The target is an ArsR-type helix-turn-helix domain protein from an unclassified member of the Bacteroidota, and the sequence used here may be just one domain of it.

Target sequence: MKIVFELTGVNKFQNGGLNGELNGELNKGQQKVFKEIILKPGINASLISKKLNIPFSTVDKHIRVLLKLSIIERRGSKKTGGYYAI

The site centres on a helix carrying Gln31, Phe34, Lys35, Ile38 and Leu39, with a loop around Gly24 and Leu26 and another patch around Ile71 close by. The binder is a nanobody, numbered sequentially along its chain.

Starting nanobody: QVQLQESGGGLVQPGGSLRLSCAASGSISSNDFVGWYRQAPGKQREPVAISNLRSGLTYAEPVKGRFTISRDNAQNKVYLQMNSLKPEDTAVYYCWLFNVRIRQDSWGQGTQVTVSS

Modelled complex:
Amino acid sequence: MKIVFELTGVNKFQNGGLNGELNGELNKGQQKVFKEIILKPGINASLISKKLNIPFSTVDKHIRVLLKLSIIERRGSKKTGGYYAI
Amino acid sequence: QVQLQESGGGLVQPGGSLRLSCAASGSISSNDFVGWYRQAPGKQREPVAISNLRSGLTYAEPVKGRFTISRDNAQNKVYLQMNSLKPEDTAVYYCWLFNVRIRQDSWGQGTQVTVSS
């Protein structure tokens, strides 16, 4: 669907012809974040960052990809909410 | 849709070991997650161990150091080696696969593990 996104990379298409984000393929970091969400439903990004020892901004970036792929969702309020595998 | 069938459950004494097997009806890709959940009487189903070829293995805290998940991709099988079993490990254990590309779960029917004197 979003295959028409930028062709700026012009050159380094991987196996399958698309980057992992566009065809539902998760990179290693995204997979680690997803597994934490599976293991602790309702976990927030701050705790994931602490458990995986990776920067909050990186976790937040991975979460946005997982949300875009519709394999996780956020539930609850801004303060008490967290992420759930769908 | 991949079908999953567990085996290897049974009755075991505390401190004992069991190995669960899960046969999948099709290949398990490197983008998929496979693992084990369990459900004890009166409790919600909870994840136990999850495997993915790119990101490795992740375990729930109560089983770390005692349980090991592994795979035989040539035979489409997933295993859970359970050592140092405790009464609180008593549950129905379910094999689970999540296909990320189509956002679809597959579940086995479960195998009973009972840890009791």

Every structure and binding effect described here is computed, and none is measured. Each mutant is compared with the template, meaning the best design so far. All changes are in the nanobody.

## Leu57 in CDR2

Does Leu57→Val favour binding or disfavour it? It is predicted to favour it, and the mutant becomes the template.

Leucine and valine both only graze the target's Lys35. Elsewhere, the nanobody's Thr58 loses its hydrogen bond to Lys35 and its Trp96 leaves Ile38, so the contacts don't explain the gain.

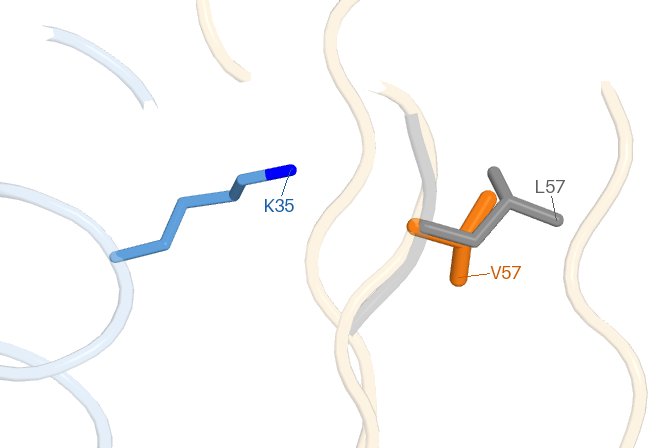
Leu57→Val beside the target's Lys35, with the old binder laid onto the new pose; in close-ups the old side chain is gray, the new one orange and the target's residues blue. Each close-up shows one of several predicted models, with close polar atoms joined by dashes; the discussion ignores those that don't recur across predictions.

## Asn31, Asn52 and Phe98

Were the nanobody to carry Asn31→Asp + Asn52→Arg + Phe98→Ala, how would it fare? Likely far worse than the template, with no reliable pose predicted.

In the template, Asn31 in CDR1 hydrogen bonds to the target's loop backbone, Asn52 in CDR2 bonds to Gln31, and Phe98 in CDR3 rests against Phe34 and Ile71. Two new charges and a lost ring arrive together, so none can be singled out.

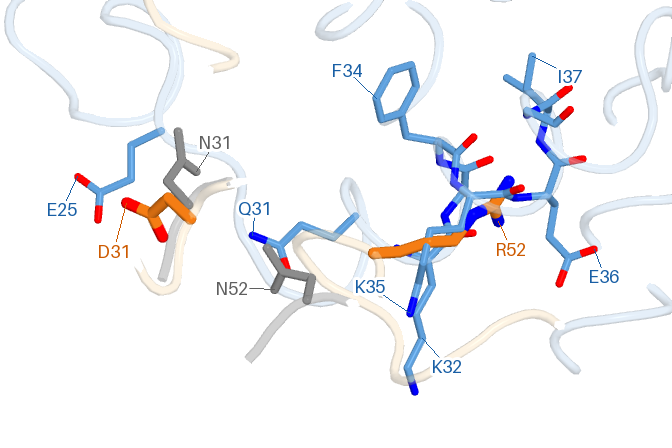
Asn52→Arg and Asn31→Asp, laid onto the template's pose, with the target's Glu25 and Gln31 through Ile38.

## Ser55 in CDR2

Which way does affinity move with Ser55→Thr? Downward, by prediction.

Serine hydrogen bonds to the target's Gln31 and Lys35 through both side chain and backbone. Threonine keeps the Lys35 bonds and adds packing against Lys28 and Lys32, but no longer bonds to Gln31. In this template, the extra packing apparently fails to make up for that loss.

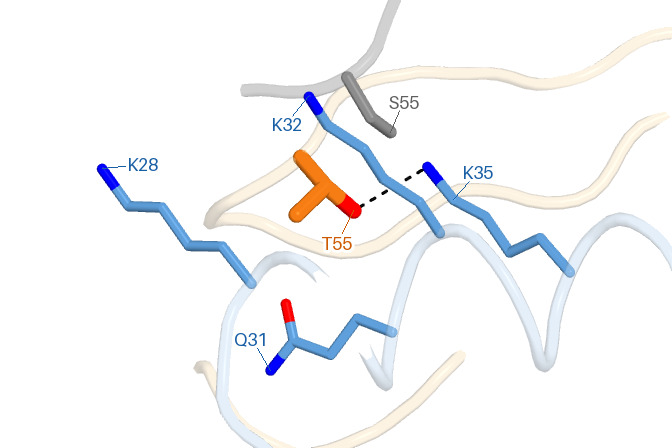
Ser55→Thr among the target's Lys28, Gln31, Lys32 and Lys35.

## Phe33 in CDR1

Does Phe33→Tyr help binding or hurt it? It is predicted to hurt badly, leaving no dependable pose.

The phenylalanine nestles among the target's Leu26, Gln31, Phe34 and Lys35. Tyrosine adds only a hydroxyl, but an enclosed ring may have neither room for one nor a partner to bond with it.

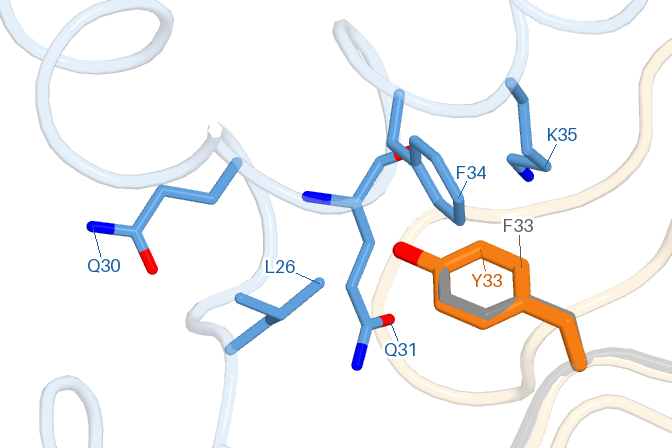
Phe33→Tyr, laid onto the template's pose, with the target's Leu26, Gln30, Gln31, Phe34 and Lys35.

## Ile50 in CDR2

How would a nanobody with Ile50→Leu compare? Likely on par with the template, which stays as it is.

Both isomers lie against the target's Lys35, Ile38 and Leu39. This largely greasy patch seems indifferent to where the side chain branches.

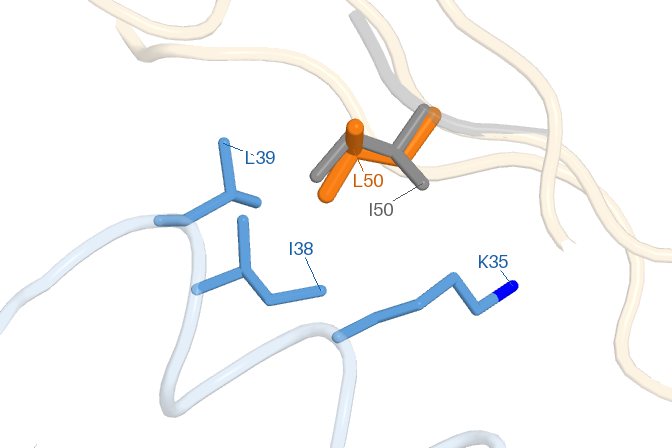
Ile50→Leu against the target's Lys35, Ile38 and Leu39.

## Gly56 in CDR2

Where does affinity go with Gly56→Trp? Sharply downward in the prediction, and the complex cannot be placed with confidence.

Glycine's backbone hydrogen bonds to the target's Lys35. A bulky indole may crowd that close approach, or the loop may need a backbone shape that only glycine adopts easily.

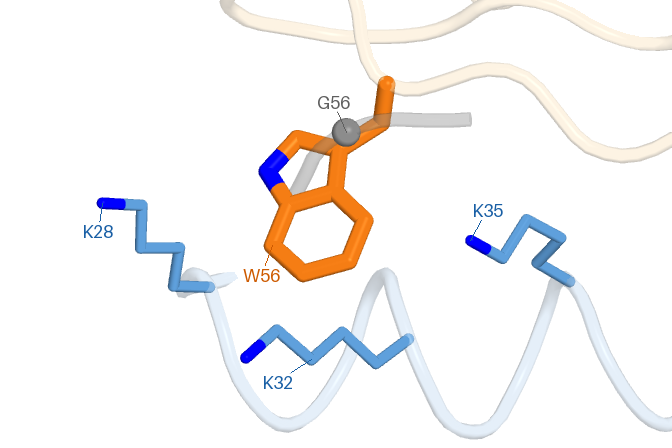
Gly56→Trp near the target's Lys28, Lys32 and Lys35.

## Arg54, Ser55 and Arg103

Does Arg54→Lys + Ser55→Gly + Arg103→Tyr favour binding or disfavour it? The prediction strongly disfavours it and offers no trustworthy pose.

In the template, Arg54 forms a salt bridge with the target's Glu25, Ser55 bonds to Gln31 and Lys35, and Arg103 in CDR3 bonds to the backbone of Leu69. Glycine necessarily gives up serine's side-chain bonds, but any of the three changes could be responsible.

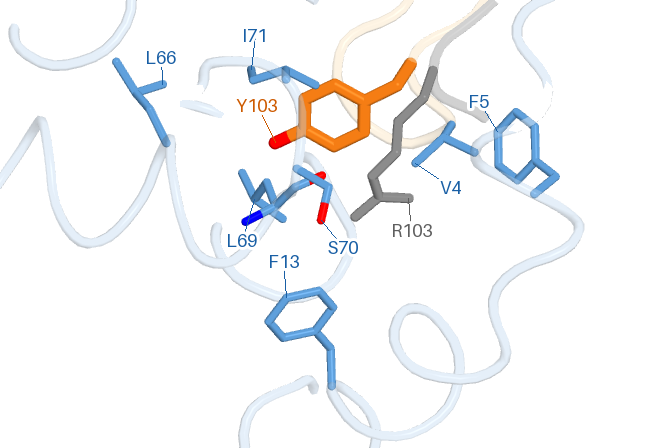
Arg103→Tyr, laid onto the template's pose, near the target's Phe5, Phe13, Leu69, Ser70 and Ile71.

## Thr58 in CDR2

How would the nanobody fare with Thr58→Val? Likely better, so this mutant takes over as the template.

Threonine sits against the target's Lys35 and Leu39, no longer making a hydrogen bond there. Valine keeps those contacts with a methyl in place of the idle hydroxyl, which plausibly suits leucine and the hydrocarbon stem of lysine. The nanobody's Trp96 also returns to Ile38, while its Pro47, Ile50 and Arg54 give up some packing.

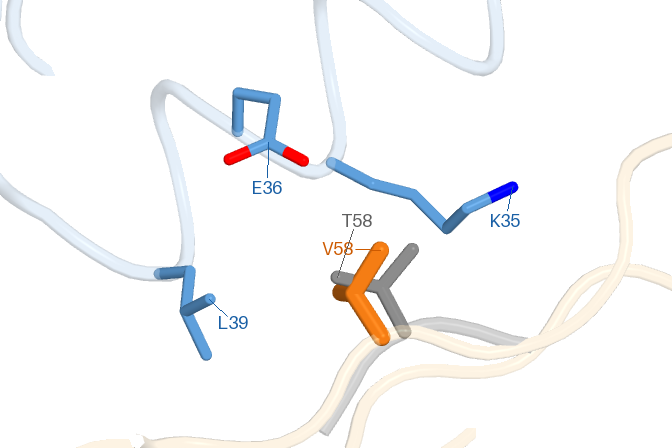
Thr58→Val beside the target's Lys35, Glu36 and Leu39.

## Val100 in CDR3

Which direction does affinity take with Val100→Tyr? The modelled affinity falls.

Valine touches the target's Gly24 and Leu26. Tyrosine spreads across Glu25, Leu26 and Ile71 and bonds to the Leu26 backbone. Meanwhile, the nanobody's Asn31 trades its bonds to the loop backbone for one to Glu25, and its Phe98 loses Ile71. The big ring seems to win contacts at its neighbours' expense.

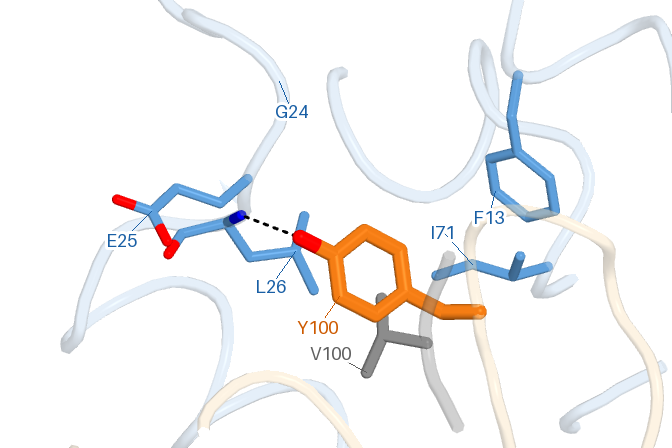
Val100→Tyr near the target's Phe13, Gly24, Glu25, Leu26 and Ile71.

## Arg103 in CDR3

Is Arg103→His good for binding or bad for it? Bad, according to the prediction.

Arginine lies along the target's Ser70 and Ile71 and hydrogen bonds to the Leu69 backbone. Histidine keeps only the Ile71 contact, probably because it is too short to reach the rest.

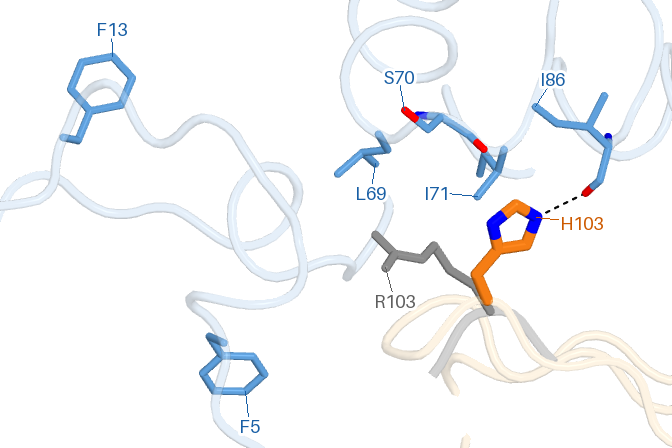
Arg103→His by the target's Leu69, Ser70 and Ile71.

## Arg54 in CDR2

Were the nanobody to carry Arg54→Glu, how would it do? Likely better than the template, which it now replaces.

Arginine pairs with the target's Glu25 and bonds to the Leu26 backbone. Glutamate gives up both, instead leaning on Lys28 and hydrogen bonding to Gln31, while the nanobody's Ser55 picks up Lys32. A negative charge may suit this lysine-rich helix, although no new salt bridge appears. The gain comes despite the nanobody's Asn31 letting go of Gly24 and its Arg103 of Ser70.

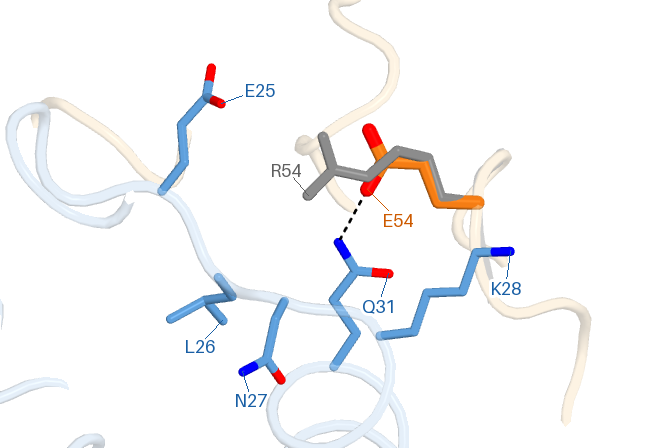
Arg54→Glu beside the target's Glu25, Leu26, Asn27, Lys28 and Gln31.

## Phe98 in CDR3

Which way does Phe98→Gln push affinity? Downward, in the computed complex.

Phenylalanine touches the target's Phe34 and Ile71, while glutamine reaches only Phe34. The nanobody's Arg101 also loses a salt bridge with Glu25. A polar amide is probably a poor match for this hydrophobic spot.

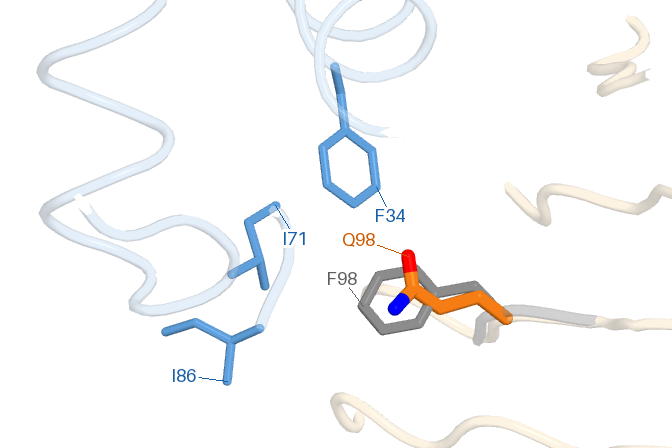
Phe98→Gln near the target's Phe34, Ile71 and Ile86.

## Asn31, Gly56 and Phe98

Does Asn31→Lys + Gly56→Asp + Phe98→Trp favour binding or disfavour it? It is expected to disfavour it heavily, and no convincing pose emerges.

All three side chains grow, where Asn31 had bonded to the target's Leu26 backbone, Gly56 to Lys35, and Phe98 had touched Phe34 and Ile71. Losing the glycine is a suspect, given the earlier tryptophan result, but this mutant cannot isolate it.

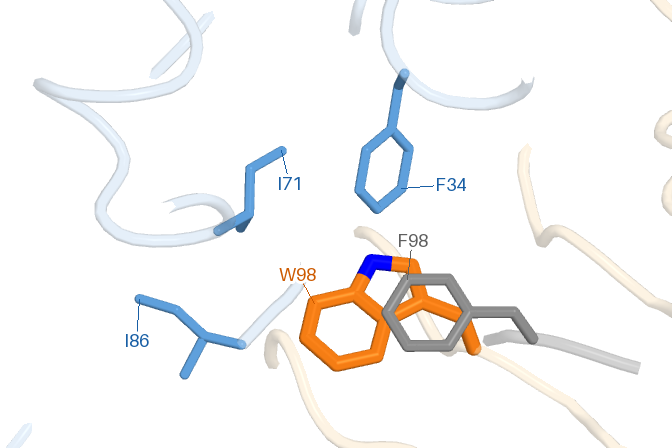
Phe98→Trp with the target's Phe34, Ile71 and Ile86.

## Ser55, Val57 and Phe98

How would Ser55→Thr + Val57→Pro + Phe98→Leu fare against the target? Likely better than the template, and all three changes are carried forward.

This time Thr55 keeps serine's hydrogen bonds to both Gln31 and Lys35 on the target. Pro57, like valine, hardly meets Lys35, though it may stiffen the loop. Leu98 stays on Phe34 but leaves Ile71. Elsewhere, the nanobody's Asn52 gains bonds to Gln31 and Lys35, while its Asn31 releases the target's loop.

No single change can take the credit. Still, a threonine that was unfavourable alone in an earlier template now belongs to an improved design, which suggests that its surroundings matter.

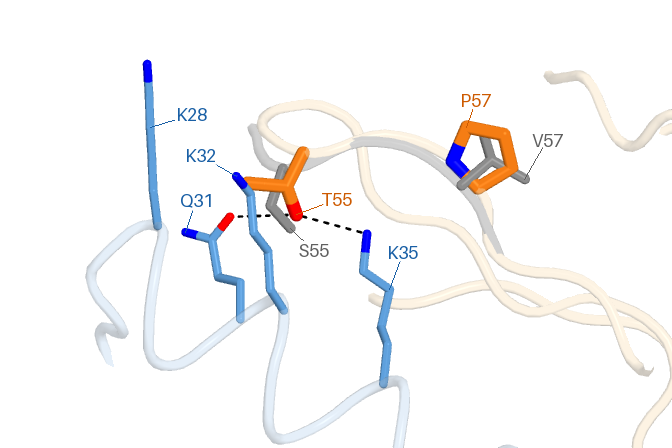
Ser55→Thr and Val57→Pro with the target's Lys28, Gln31, Lys32 and Lys35.

## Thr55 in CDR2

Where does affinity head with Thr55→Gln? Steeply downward, by prediction.

Glutamine still packs against the target's Lys28, Gln31 and Lys32 and keeps the backbone bond to Lys35. What disappears is threonine's side-chain bonding to Gln31 and Lys35. The longer side chain presumably carries its polar tip past the spot where a short hydroxyl fits.

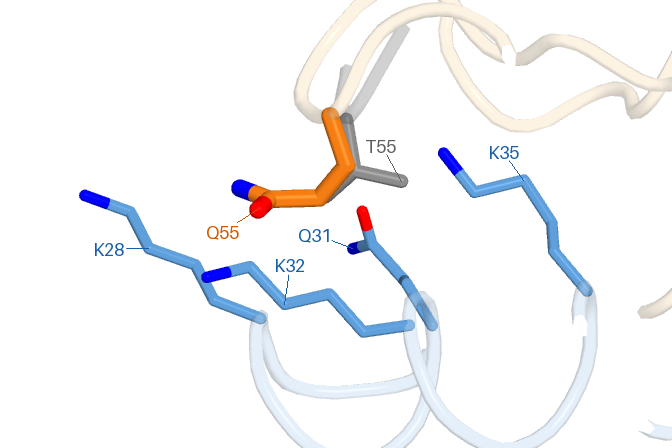
Thr55→Gln among the target's Lys28, Gln31, Lys32 and Lys35.

## Asn52 in CDR2

Does Asn52→Val favour binding or disfavour it? Neither, the prediction suggests, and the template keeps its asparagine.

Asparagine hydrogen bonds to the target's Gln31 and Lys35, whereas valine simply packs against them, and the nanobody's Glu54 loses its packing on Gln31. Nonpolar contact may roughly repay the lost bonds here.

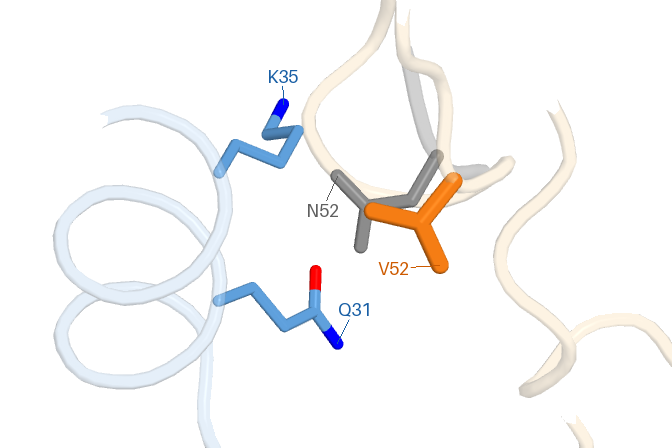
Asn52→Val beside the target's Gln31 and Lys35.

## Thr55 again

Were the nanobody to carry Thr55→Asp, how would it compare? Likely worse than the template.

Aspartate forms salt bridges with the target's Lys32 and Lys35, but loses threonine's contacts with Lys28 and Gln31 and the backbone bond to Lys35. Charge pairing apparently cannot replace a hydroxyl that links Gln31 and Lys35.

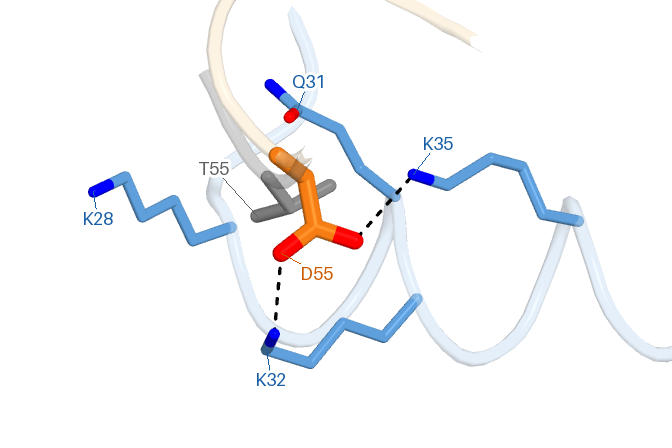
Thr55→Asp with the target's Lys28, Gln31, Lys32 and Lys35.

## The design and its lessons

The best design carries Arg54→Glu + Ser55→Thr + Leu57→Pro + Thr58→Val + Phe98→Leu. It is predicted to bind far better than the starting nanobody, and its interface is modelled with confidence.

Final nanobody: QVQLQESGGGLVQPGGSLRLSCAASGSISSNDFVGWYRQAPGKQREPVAISNLETGPVYAEPVKGRFTISRDNAQNKVYLQMNSLKPEDTAVYYCWLLNVRIRQDSWGQGTQVTVSS

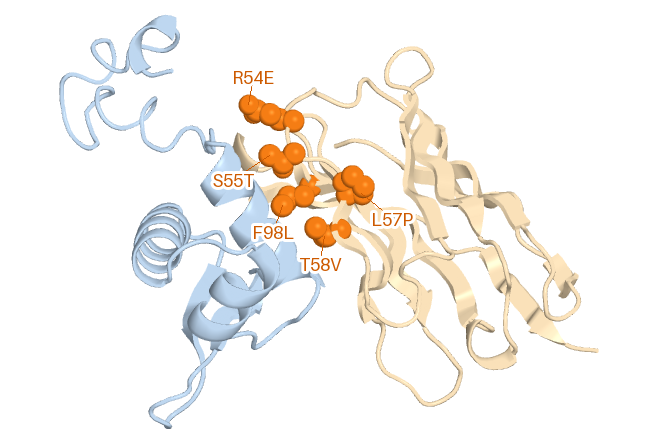
The whole final complex, with the target pale blue, the binder pale orange and side chains that differ from the start as orange spheres.

The predictions favour a binder whose CDR2 grips the target's Gln31 and Lys35. That means a small hydroxyl at nanobody position 55, placed to bond with both, and glycine at 56 with its backbone on Lys35. Glutamate is preferred to arginine at 54, near Lys28, while 52 accepts asparagine or valine. Position 57 scarcely touches the target, yet valine there beats leucine and proline appears in the best design.

Around that polar core, the predictions favour hydrophobic side chains: phenylalanine at 33 between the target's Leu26 and Phe34, isoleucine or leucine at 50 against Ile38, valine at 58 against Leu39, and phenylalanine or leucine at 98 against Phe34. At the edge, they prefer a compact valine at 100 and an arginine at 103 that reaches the Leu69 backbone.

They argue against a hydroxyl on the ring at 33, bulk at 56 or 100, glutamine or aspartate at 55, glutamine at 98 and histidine at 103. An added salt bridge or extra packing is not expected to help this binder if it costs the hydrogen bonds from position 55 to the target's helix.